Client: An arginine on a helix stands out at this site, between a glycine-rich loop and a strand carrying glutamates. The target is the RNA-binding protein KhpA from Bacillota: MLELIKFVVGTFADDPDAAEYEVTENGNAVTVKITLPESDMGKVIGRQGKIAKALRTIVRAGGLKENKKYNIEIAERGEKV

The starting antibody Fv, numbered sequentially along each chain, is: VH: QVQLKESGPDLVQPSQTLSLTCTVSGFSMTYVSFHWVRQPPGKGLEWVGTLQFEGDTYYNSALKSRLSISRDTSKNQVFLKLSSLETEDTAMYYCTRALSYGDPSSPMGYWGQGTSVTVSS VL: DIQMTQTTSSLSASLGDRVTFSCRASQDIDDELNWYQQKPDGTVKLLIFYAHSLASGVPSRFSGSGSGTDYSLTIANLEQEDFATYFCQQSYSDVWTFGSGTKLEIK

This is the structural model for those sequences.
Amino acid sequence: MLELIKFVVGTFADDPDAAEYEVTENGNAVTVKITLPESDMGKVIGRQGKIAKALRTIVRAGGLKENKKYNIEIAERGEKV
Amino acid sequence: QVQLKESGPDLVQPSQTLSLTCTVSGFSMTYVSFHWVRQPPGKGLEWVGTLQFEGDTYYNSALKSRLSISRDTSKNQVFLKLSSLETEDTAMYYCTRALSYGDPSSPMGYWGQGTSVTVSS
Amino acid sequence: DIQMTQTTSSLSASLGDRVTFSCRASQDIDDELNWYQQKPDGTVKLLIFYAHSLASGVPSRFSGSGSGTDYSLTIANLEQEDFATYFCQQSYSDVWTFGSGTKLEIK
Repeated sequence: MLELIKFVVGTFADDPDAAEYEVTENGNAVTVKITLPESDMGKVIGRQGKIAKALRTIVRAGGLKENKKYNIEIAERGEKV
Repeated sequence: QVQLKESGPDLVQPSQTLSLTCTVSGFSMTYVSFHWVRQPPGKGLEWVGTLQFEGDTYYNSALKSRLSISRDTSKNQVFLKLSSLETEDTAMYYCTRALSYGDPSSPMGYWGQGTSVTVSS
Repeated sequence: DIQMTQTTSSLSASLGDRVTFSCRASQDIDDELNWYQQKPDGTVKLLIFYAHSLASGVPSRFSGSGSGTDYSLTIANLEQEDFATYFCQQSYSDVWTFGSGTKLEIK
């Protein structure tokens, strides 16, 4: 699933090499955190969130075939918790 | 650094309108949803409502007729207005932000410290 | 509205114990179930989202399980900072609801 996620994000981002990916697994739960520069946020999320929603839907469906529950988190570069 | 800080009056009277402001910093407001959550003294958390990043609002069914949530992106502010106050509206009020950008169902990943509101004659 | 039920209002446990918190939804919520921790000073943080995923910075001794209507939060090897109140919350519908919370107290 990570390669599919990278492919989709890289297709829409102006700077695909700036995208950072962090994978966290806990049992069957897999979170992929995508950190983007501000300039690519709108391109990857899409108008009214349509691109991000489509990506989440595909990844969740594909993950079930692996017995995995995939979640996608999108964050902005420079954002601190 | 992501920060959310609630502000507003700490004492209001029944039948008045509560106006709370959440001032945010450290992130762009454009693609994230915001929520208000309250907690009456000695009780659990109660979701008040959501302002989704697309602009849609959703409200607690019991509060819907009295409630308005809005934002001003140029001021980095989110607002809560609750009209026709009752003593049962006494609570700690929290402002929250979605964990993820671009997800209207994202959980509440960031919380303010809350502001205490007492509704009393 | 979807009711979220946490039937246990408080639990007592000792350091090093393993505890499990239960949460039941009035309908299938398709894993759209989140867990929050509230410290005694009132600060709240997200622990688990989408039923099973750990939030950033949450220790691996926390885990989420369940599906459909029945969900659980487990804390292995309790530490002092874990004595707090734990709330479940569903994000499945447009109207969000919390469970009533379970307070974890030191024995």

Consultant: That arginine is R56. All structures and binding effects here are model predictions, so experiments might disagree. Each variant is compared with the template, the best design so far.

Client: What about heavy-chain G102→H in CDR-H3 with light-chain framework F49→H? The glycine backbone hydrogen-bonds to target R56, and the phenylalanine rests against N71.

Consultant: Predicted affinity falls, so the template stays. H102 meets I45 and G49 instead of R56, H49 only grazes the target, and heavy-chain F53 loses its contacts. The added bulk at 102 may crowd that neighbor.

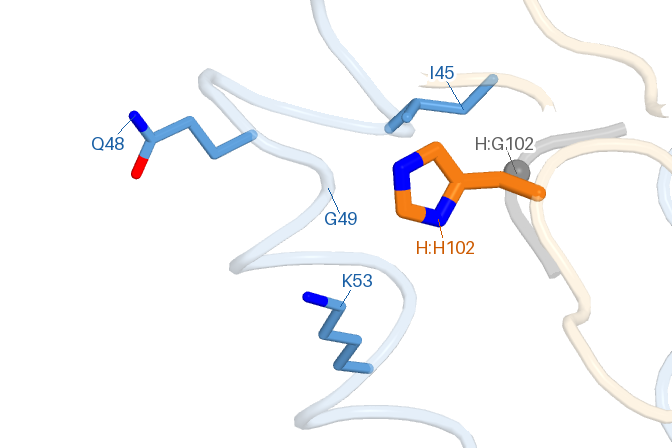
Heavy-chain G102→H near target I45, G49 and K53, with the old side chain gray, the new orange and target residues blue. Only one of the repeated predictions is pictured each time, with dashes for its possible hydrogen bonds; the text goes by what most predictions agree on, which may be fewer bonds.

Client: And heavy-chain S105→N in CDR-H3 with light-chain E32→D in CDR-L1? Neither original residue touches the target steadily.

Consultant: The pair is predicted to be advantageous and enters the template. Neither replacement makes a steady contact here, so the contacts leave the gain unexplained.

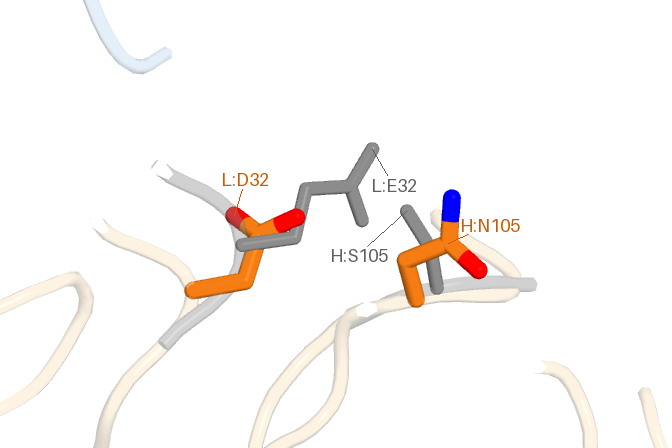
Light-chain E32→D and heavy-chain S105→N, with no target residue close enough to draw.

Client: Take heavy-chain S100→G in CDR-H3 with light-chain Y50→G in CDR-L2. The serine touches target E73 and hydrogen-bonds to R56 and the I74 backbone; the tyrosine lies against N71.

Consultant: This is predicted to bind much more weakly and is dropped. G100 just brushes I74, and G50 has no stable contact. Losing both a bonding hydroxyl and a packing ring probably explains it.

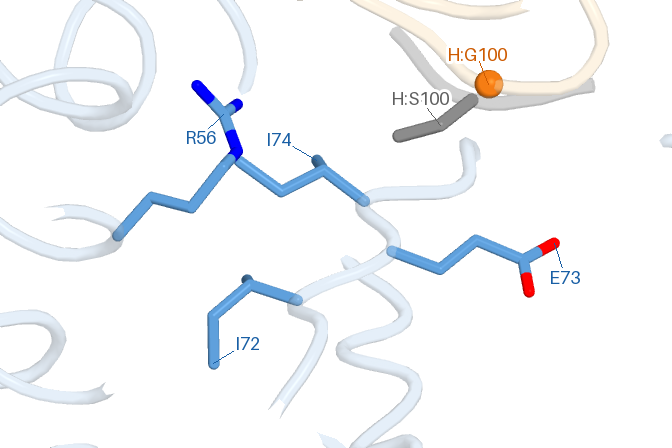
Heavy-chain S100→G beside target R56, E73 and I74.

Client: Suppose light-chain Y50→N accompanies heavy-chain D103→G, in CDR-H3. Y50 touches target N71, and D103 forms a salt bridge with R56.

Consultant: The predicted effect is strongly negative, and neither is kept. N50 still touches N71 and adds a hydrogen bond, but G103 hardly reaches R56. The missing charge pair is a likely cost.

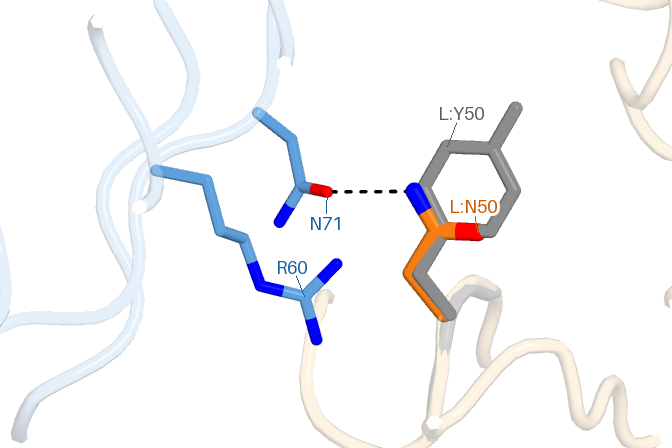
Light-chain Y50→N near target R60 and N71, with the old binder laid onto the new pose.

Client: How about heavy-chain Y31→F in CDR-H1, heavy-chain S100→G and light-chain Y50→K? Y31 covers target M41, G42 and I45, S100 bonds to R56 and I74, and Y50 meets N71.

Consultant: That is computed to be unfavorable, leaving the template unchanged. F31 covers the same patch, suggesting the ring does that job. However, G100 again loses the serine's bonds, and K50 brings positive charge near R60, which may repel it.

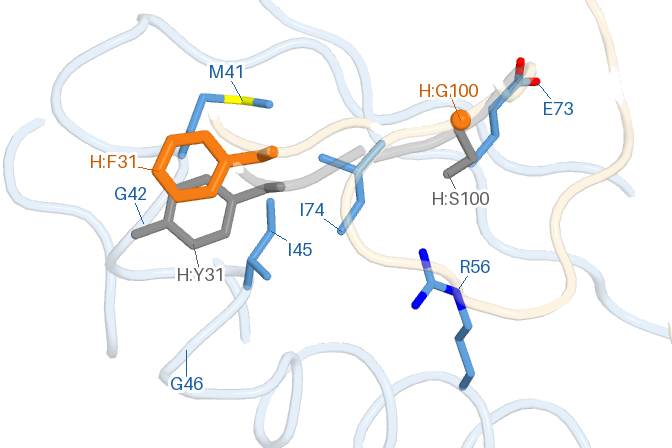
Heavy-chain Y31→F and S100→G with target M41, G42, I45, R56 and I74.

Client: Consider heavy-chain S100→I and G102→Y with light-chain D31→E in CDR-L1. S100 and G102 both bond to target R56, while D31 pairs with K69.

Consultant: The set is predicted to be severely damaging and is discarded. No reliable binding pose emerges, so new contacts are unknown. Larger side chains may not fit this stretch of CDR-H3.

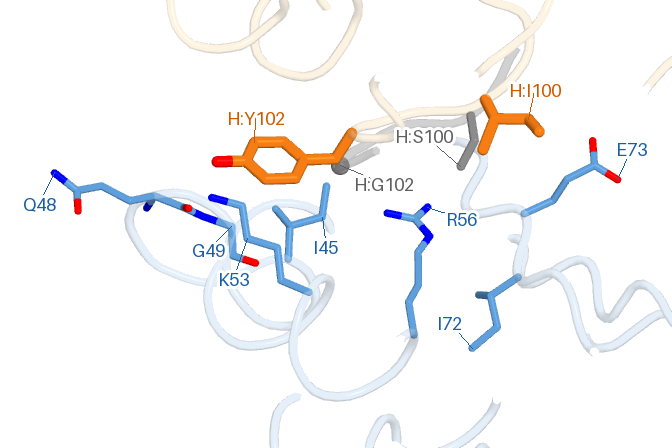
Heavy-chain G102→Y and S100→I near target I45, K53, R56 and E73.

Client: What of heavy-chain S100→D and Y110→W, both in CDR-H3? The serine sits against target E73, bonding to R56 and I74, and the tyrosine touches V81.

Consultant: Predicted affinity falls sharply, so we keep the template. The placement is again uncertain. Aspartate could repel E73 and cannot donate a hydrogen bond as serine does, though the tryptophan may contribute.

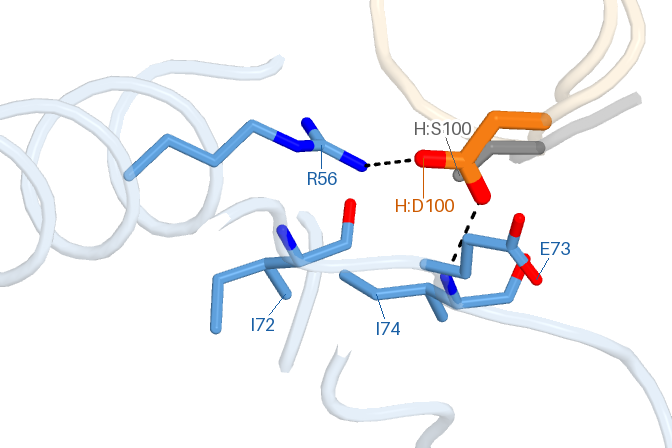
Heavy-chain S100→D near target R56, E73 and I74.

Client: Then there are heavy-chain F53→Y in CDR-H2, heavy-chain Y101→H in CDR-H3 and light-chain H52→Y in CDR-L2. F53 touches target G49. Y101 lies along M41 and I74 through E76, bonding to R56, I74 and E76. The H52 backbone bonds to N26.

Consultant: This variant is predicted to bind more tightly and becomes the template. Y53 packs against I45 and hydrogen-bonds to the G46 and G49 backbones, which a glycine-rich loop leaves accessible to a hydroxyl. H101 keeps the packing and adds a bond to the I74 backbone, while Y52 leans on K69. Together these may outweigh the hydrogen bonds lost at R56, E76 and N26.

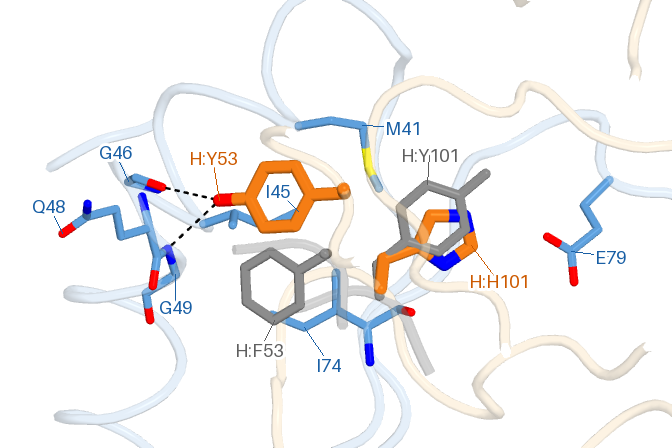
Heavy-chain Y101→H and F53→Y with target M41, I45, G46, G49 and I74.

Client: How do heavy-chain E54→N in CDR-H2 and R97→K in CDR-H3 fare? E54 touches target R47 and Q48, bonding to the latter's backbone; R97 pairs with E79.

Consultant: The predicted effect is negative, so neither carries forward. K97 preserves the salt bridge, but N54 scarcely reaches Q48. A shorter, neutral side chain may hold this basic loop less well.

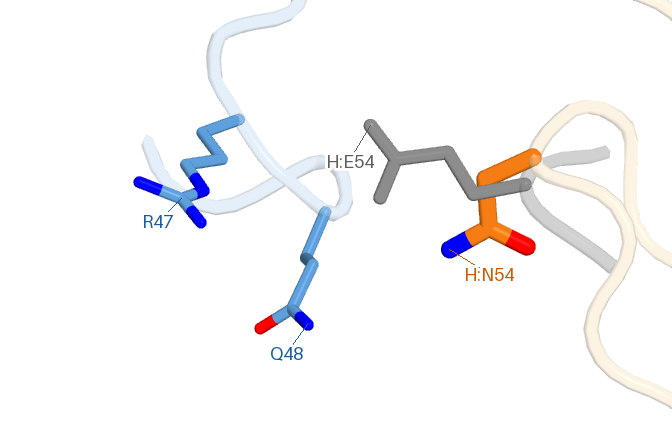
Heavy-chain E54→N beside target R47 and Q48.

Client: And heavy-chain Y53→K and D103→N with light-chain S53→T in CDR-L2? The tyrosine touches target I45 and bonds to the loop, the aspartate pairs with R56, and the serine bonds to N71.

Consultant: They are computed to be highly unfavorable and are set aside. The lysine touches only Q48, and N103 meets R56 without a salt bridge. Those losses probably exceed anything the threonine gains by also bonding to T31.

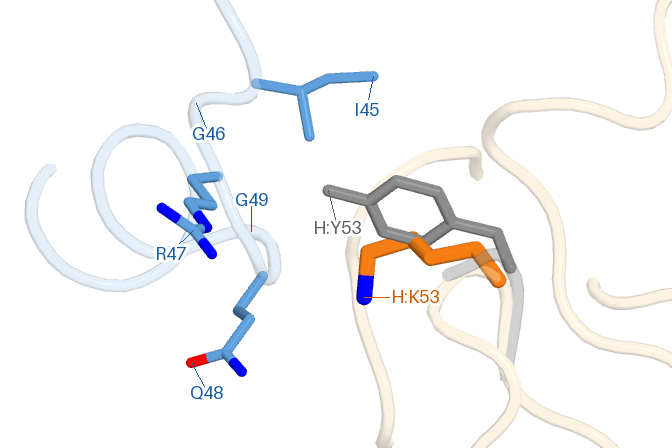
Heavy-chain Y53→K beside target I45 and the loop from G46 to G49.

Client: What happens with heavy-chain R97→L and light-chain S53→R? They replace a salt bridge to target E79 and a hydrogen bond to N71.

Consultant: Predicted affinity falls steeply, and the template stands. The new arginine bonds to T31 and touches N71, but L97 finds no steady partner. Heavy-chain V2 and G26 also lose backbone bonds to K80, suggesting the bridge helps anchor the target's tail.

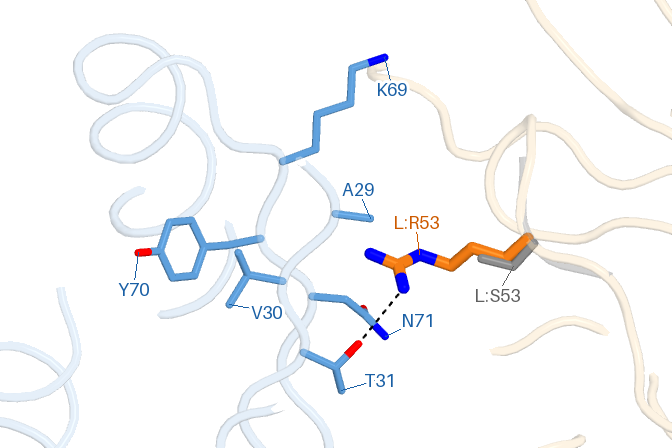
Light-chain S53→R near target T31, K69 and N71, with the old binder laid onto the new pose.

Client: Take heavy-chain S100→I with light-chain Y50→E. S100 now touches target E73 and bonds to the I74 backbone, while Y50 rests on R56 and N71.

Consultant: This is predicted to bind far more weakly and is not retained. No trustworthy pose is available to explain why. Every replacement at either position accompanies a predicted loss, hinting that serine and tyrosine suit them, though none is tested alone.

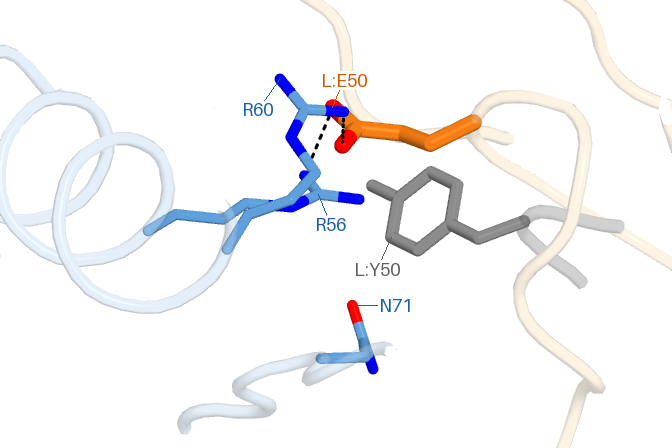
Light-chain Y50→E near target R56, R60 and N71.

Client: What about heavy-chain R97→D with light-chain D32→F? R97 pairs with target E79, and in the current template D32 bridges R56 and R60.

Consultant: The combination is predicted to be very damaging, so it goes no further. D97 pairs with K80 instead, and the backbone bonds to K80 disappear. F32 touches R56 but cannot offset either arginine's charge. Both changes plausibly hurt.

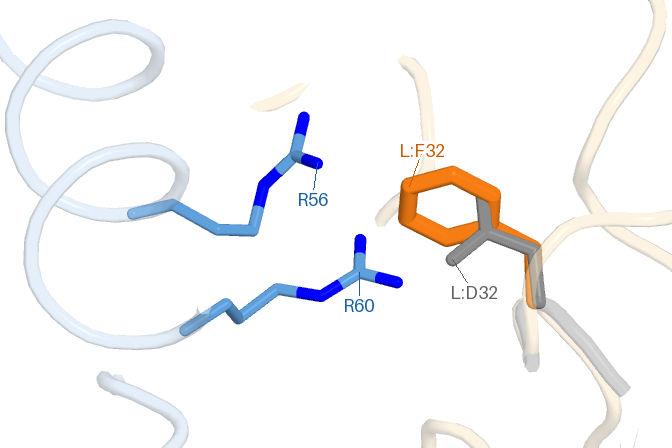
Light-chain D32→F beside target R56 and R60.

Client: And heavy-chain L99→K in CDR-H3 with light-chain S93→D in CDR-L3? The leucine lies against target E73; the serine has no stable contact.

Consultant: Predicted affinity rises, and both join the template. K99 keeps the packing and adds a salt bridge to E73, as lysine's long chain and charged tip allow. That is the likelier cause, since D93 has no steady partner.

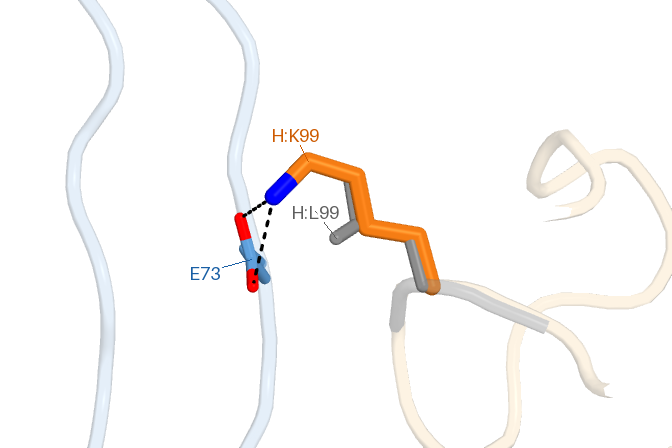
Heavy-chain L99→K beside target E73.

Client: Consider heavy-chain Y31→L, Y53→M and H101→Y. Y31 covers target M41, G42 and I45, Y53 bonds to the glycine-rich loop, and H101 lies along the strand, bonding to I74 and E79.

Consultant: The predicted effect is heavily negative, so the template is unchanged. L31 loses G42, and M53 only skims the loop, without hydrogen bonds. Y101 remains well connected and regains bonds to R56 and E76, so the rings lost at 31 and 53 seem the likelier problem.

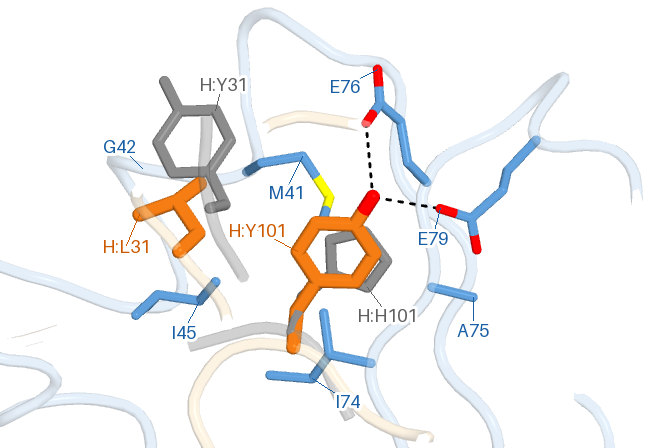
Heavy-chain H101→Y and Y31→L with target M41, G42, I45, I74 and E76.

Client: How about heavy-chain D56→Y in CDR-H2 and Y110→F? The aspartate hydrogen-bonds to target Q48, and the tyrosine now only grazes E79.

Consultant: They are predicted to be tolerated, with no clear change, and are not adopted. Y56 gives up the bond and F110 remains marginal, suggesting both positions are peripheral.

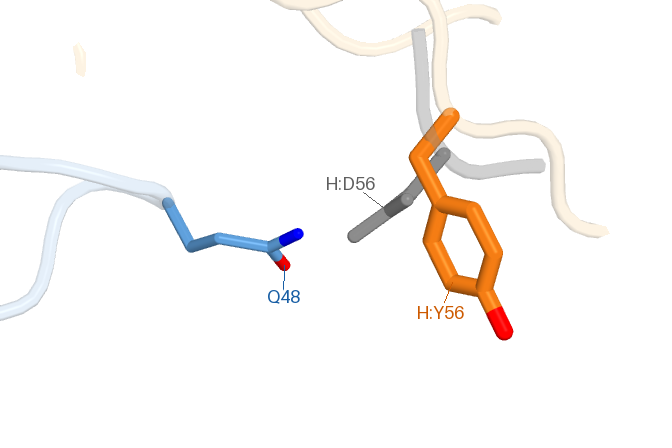
Heavy-chain D56→Y beside target Q48.

Client: Which design is best overall?

Consultant: The one carrying heavy-chain F53→Y, L99→K, Y101→H and S105→N with light-chain E32→D, H52→Y and S93→D. It is predicted to bind much more tightly than the start, with a confidently modelled interface: VH: QVQLKESGPDLVQPSQTLSLTCTVSGFSMTYVSFHWVRQPPGKGLEWVGTLQYEGDTYYNSALKSRLSISRDTSKNQVFLKLSSLETEDTAMYYCTRAKSHGDPNSPMGYWGQGTSVTVSS VL: DIQMTQTTSSLSASLGDRVTFSCRASQDIDDDLNWYQQKPDGTVKLLIFYAYSLASGVPSRFSGSGSGTDYSLTIANLEQEDFATYFCQQSYDDVWTFGSGTKLEIK

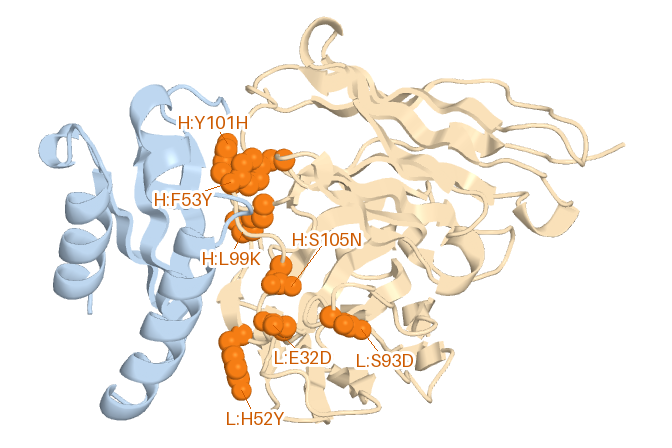
The final complex, target pale blue and binder pale orange, with changed side chains as orange spheres.

Client: What does this target want from a binder?

Consultant: The predictions favor matched charges: acids at heavy-chain 103 and light-chain 32 for target R56 and R60, and bases at heavy-chain 97 and 99 for E79 and E73. Around target I45 and the adjoining loop, they favor a ring at heavy-chain 31, tyrosine at 53 for backbone hydrogen bonds, and glutamate at 54. Along the strand at target I74, they favor serine at heavy-chain 100 and histidine at 101, with light-chain Y50 covering R56 and N71.

Because mutations come in groups, each preference is an inference. The predictions argue against bulk at heavy-chain 100 or 102, removing the serine's hydroxyl, stripping those rings, and neutralizing or reversing the paired charges.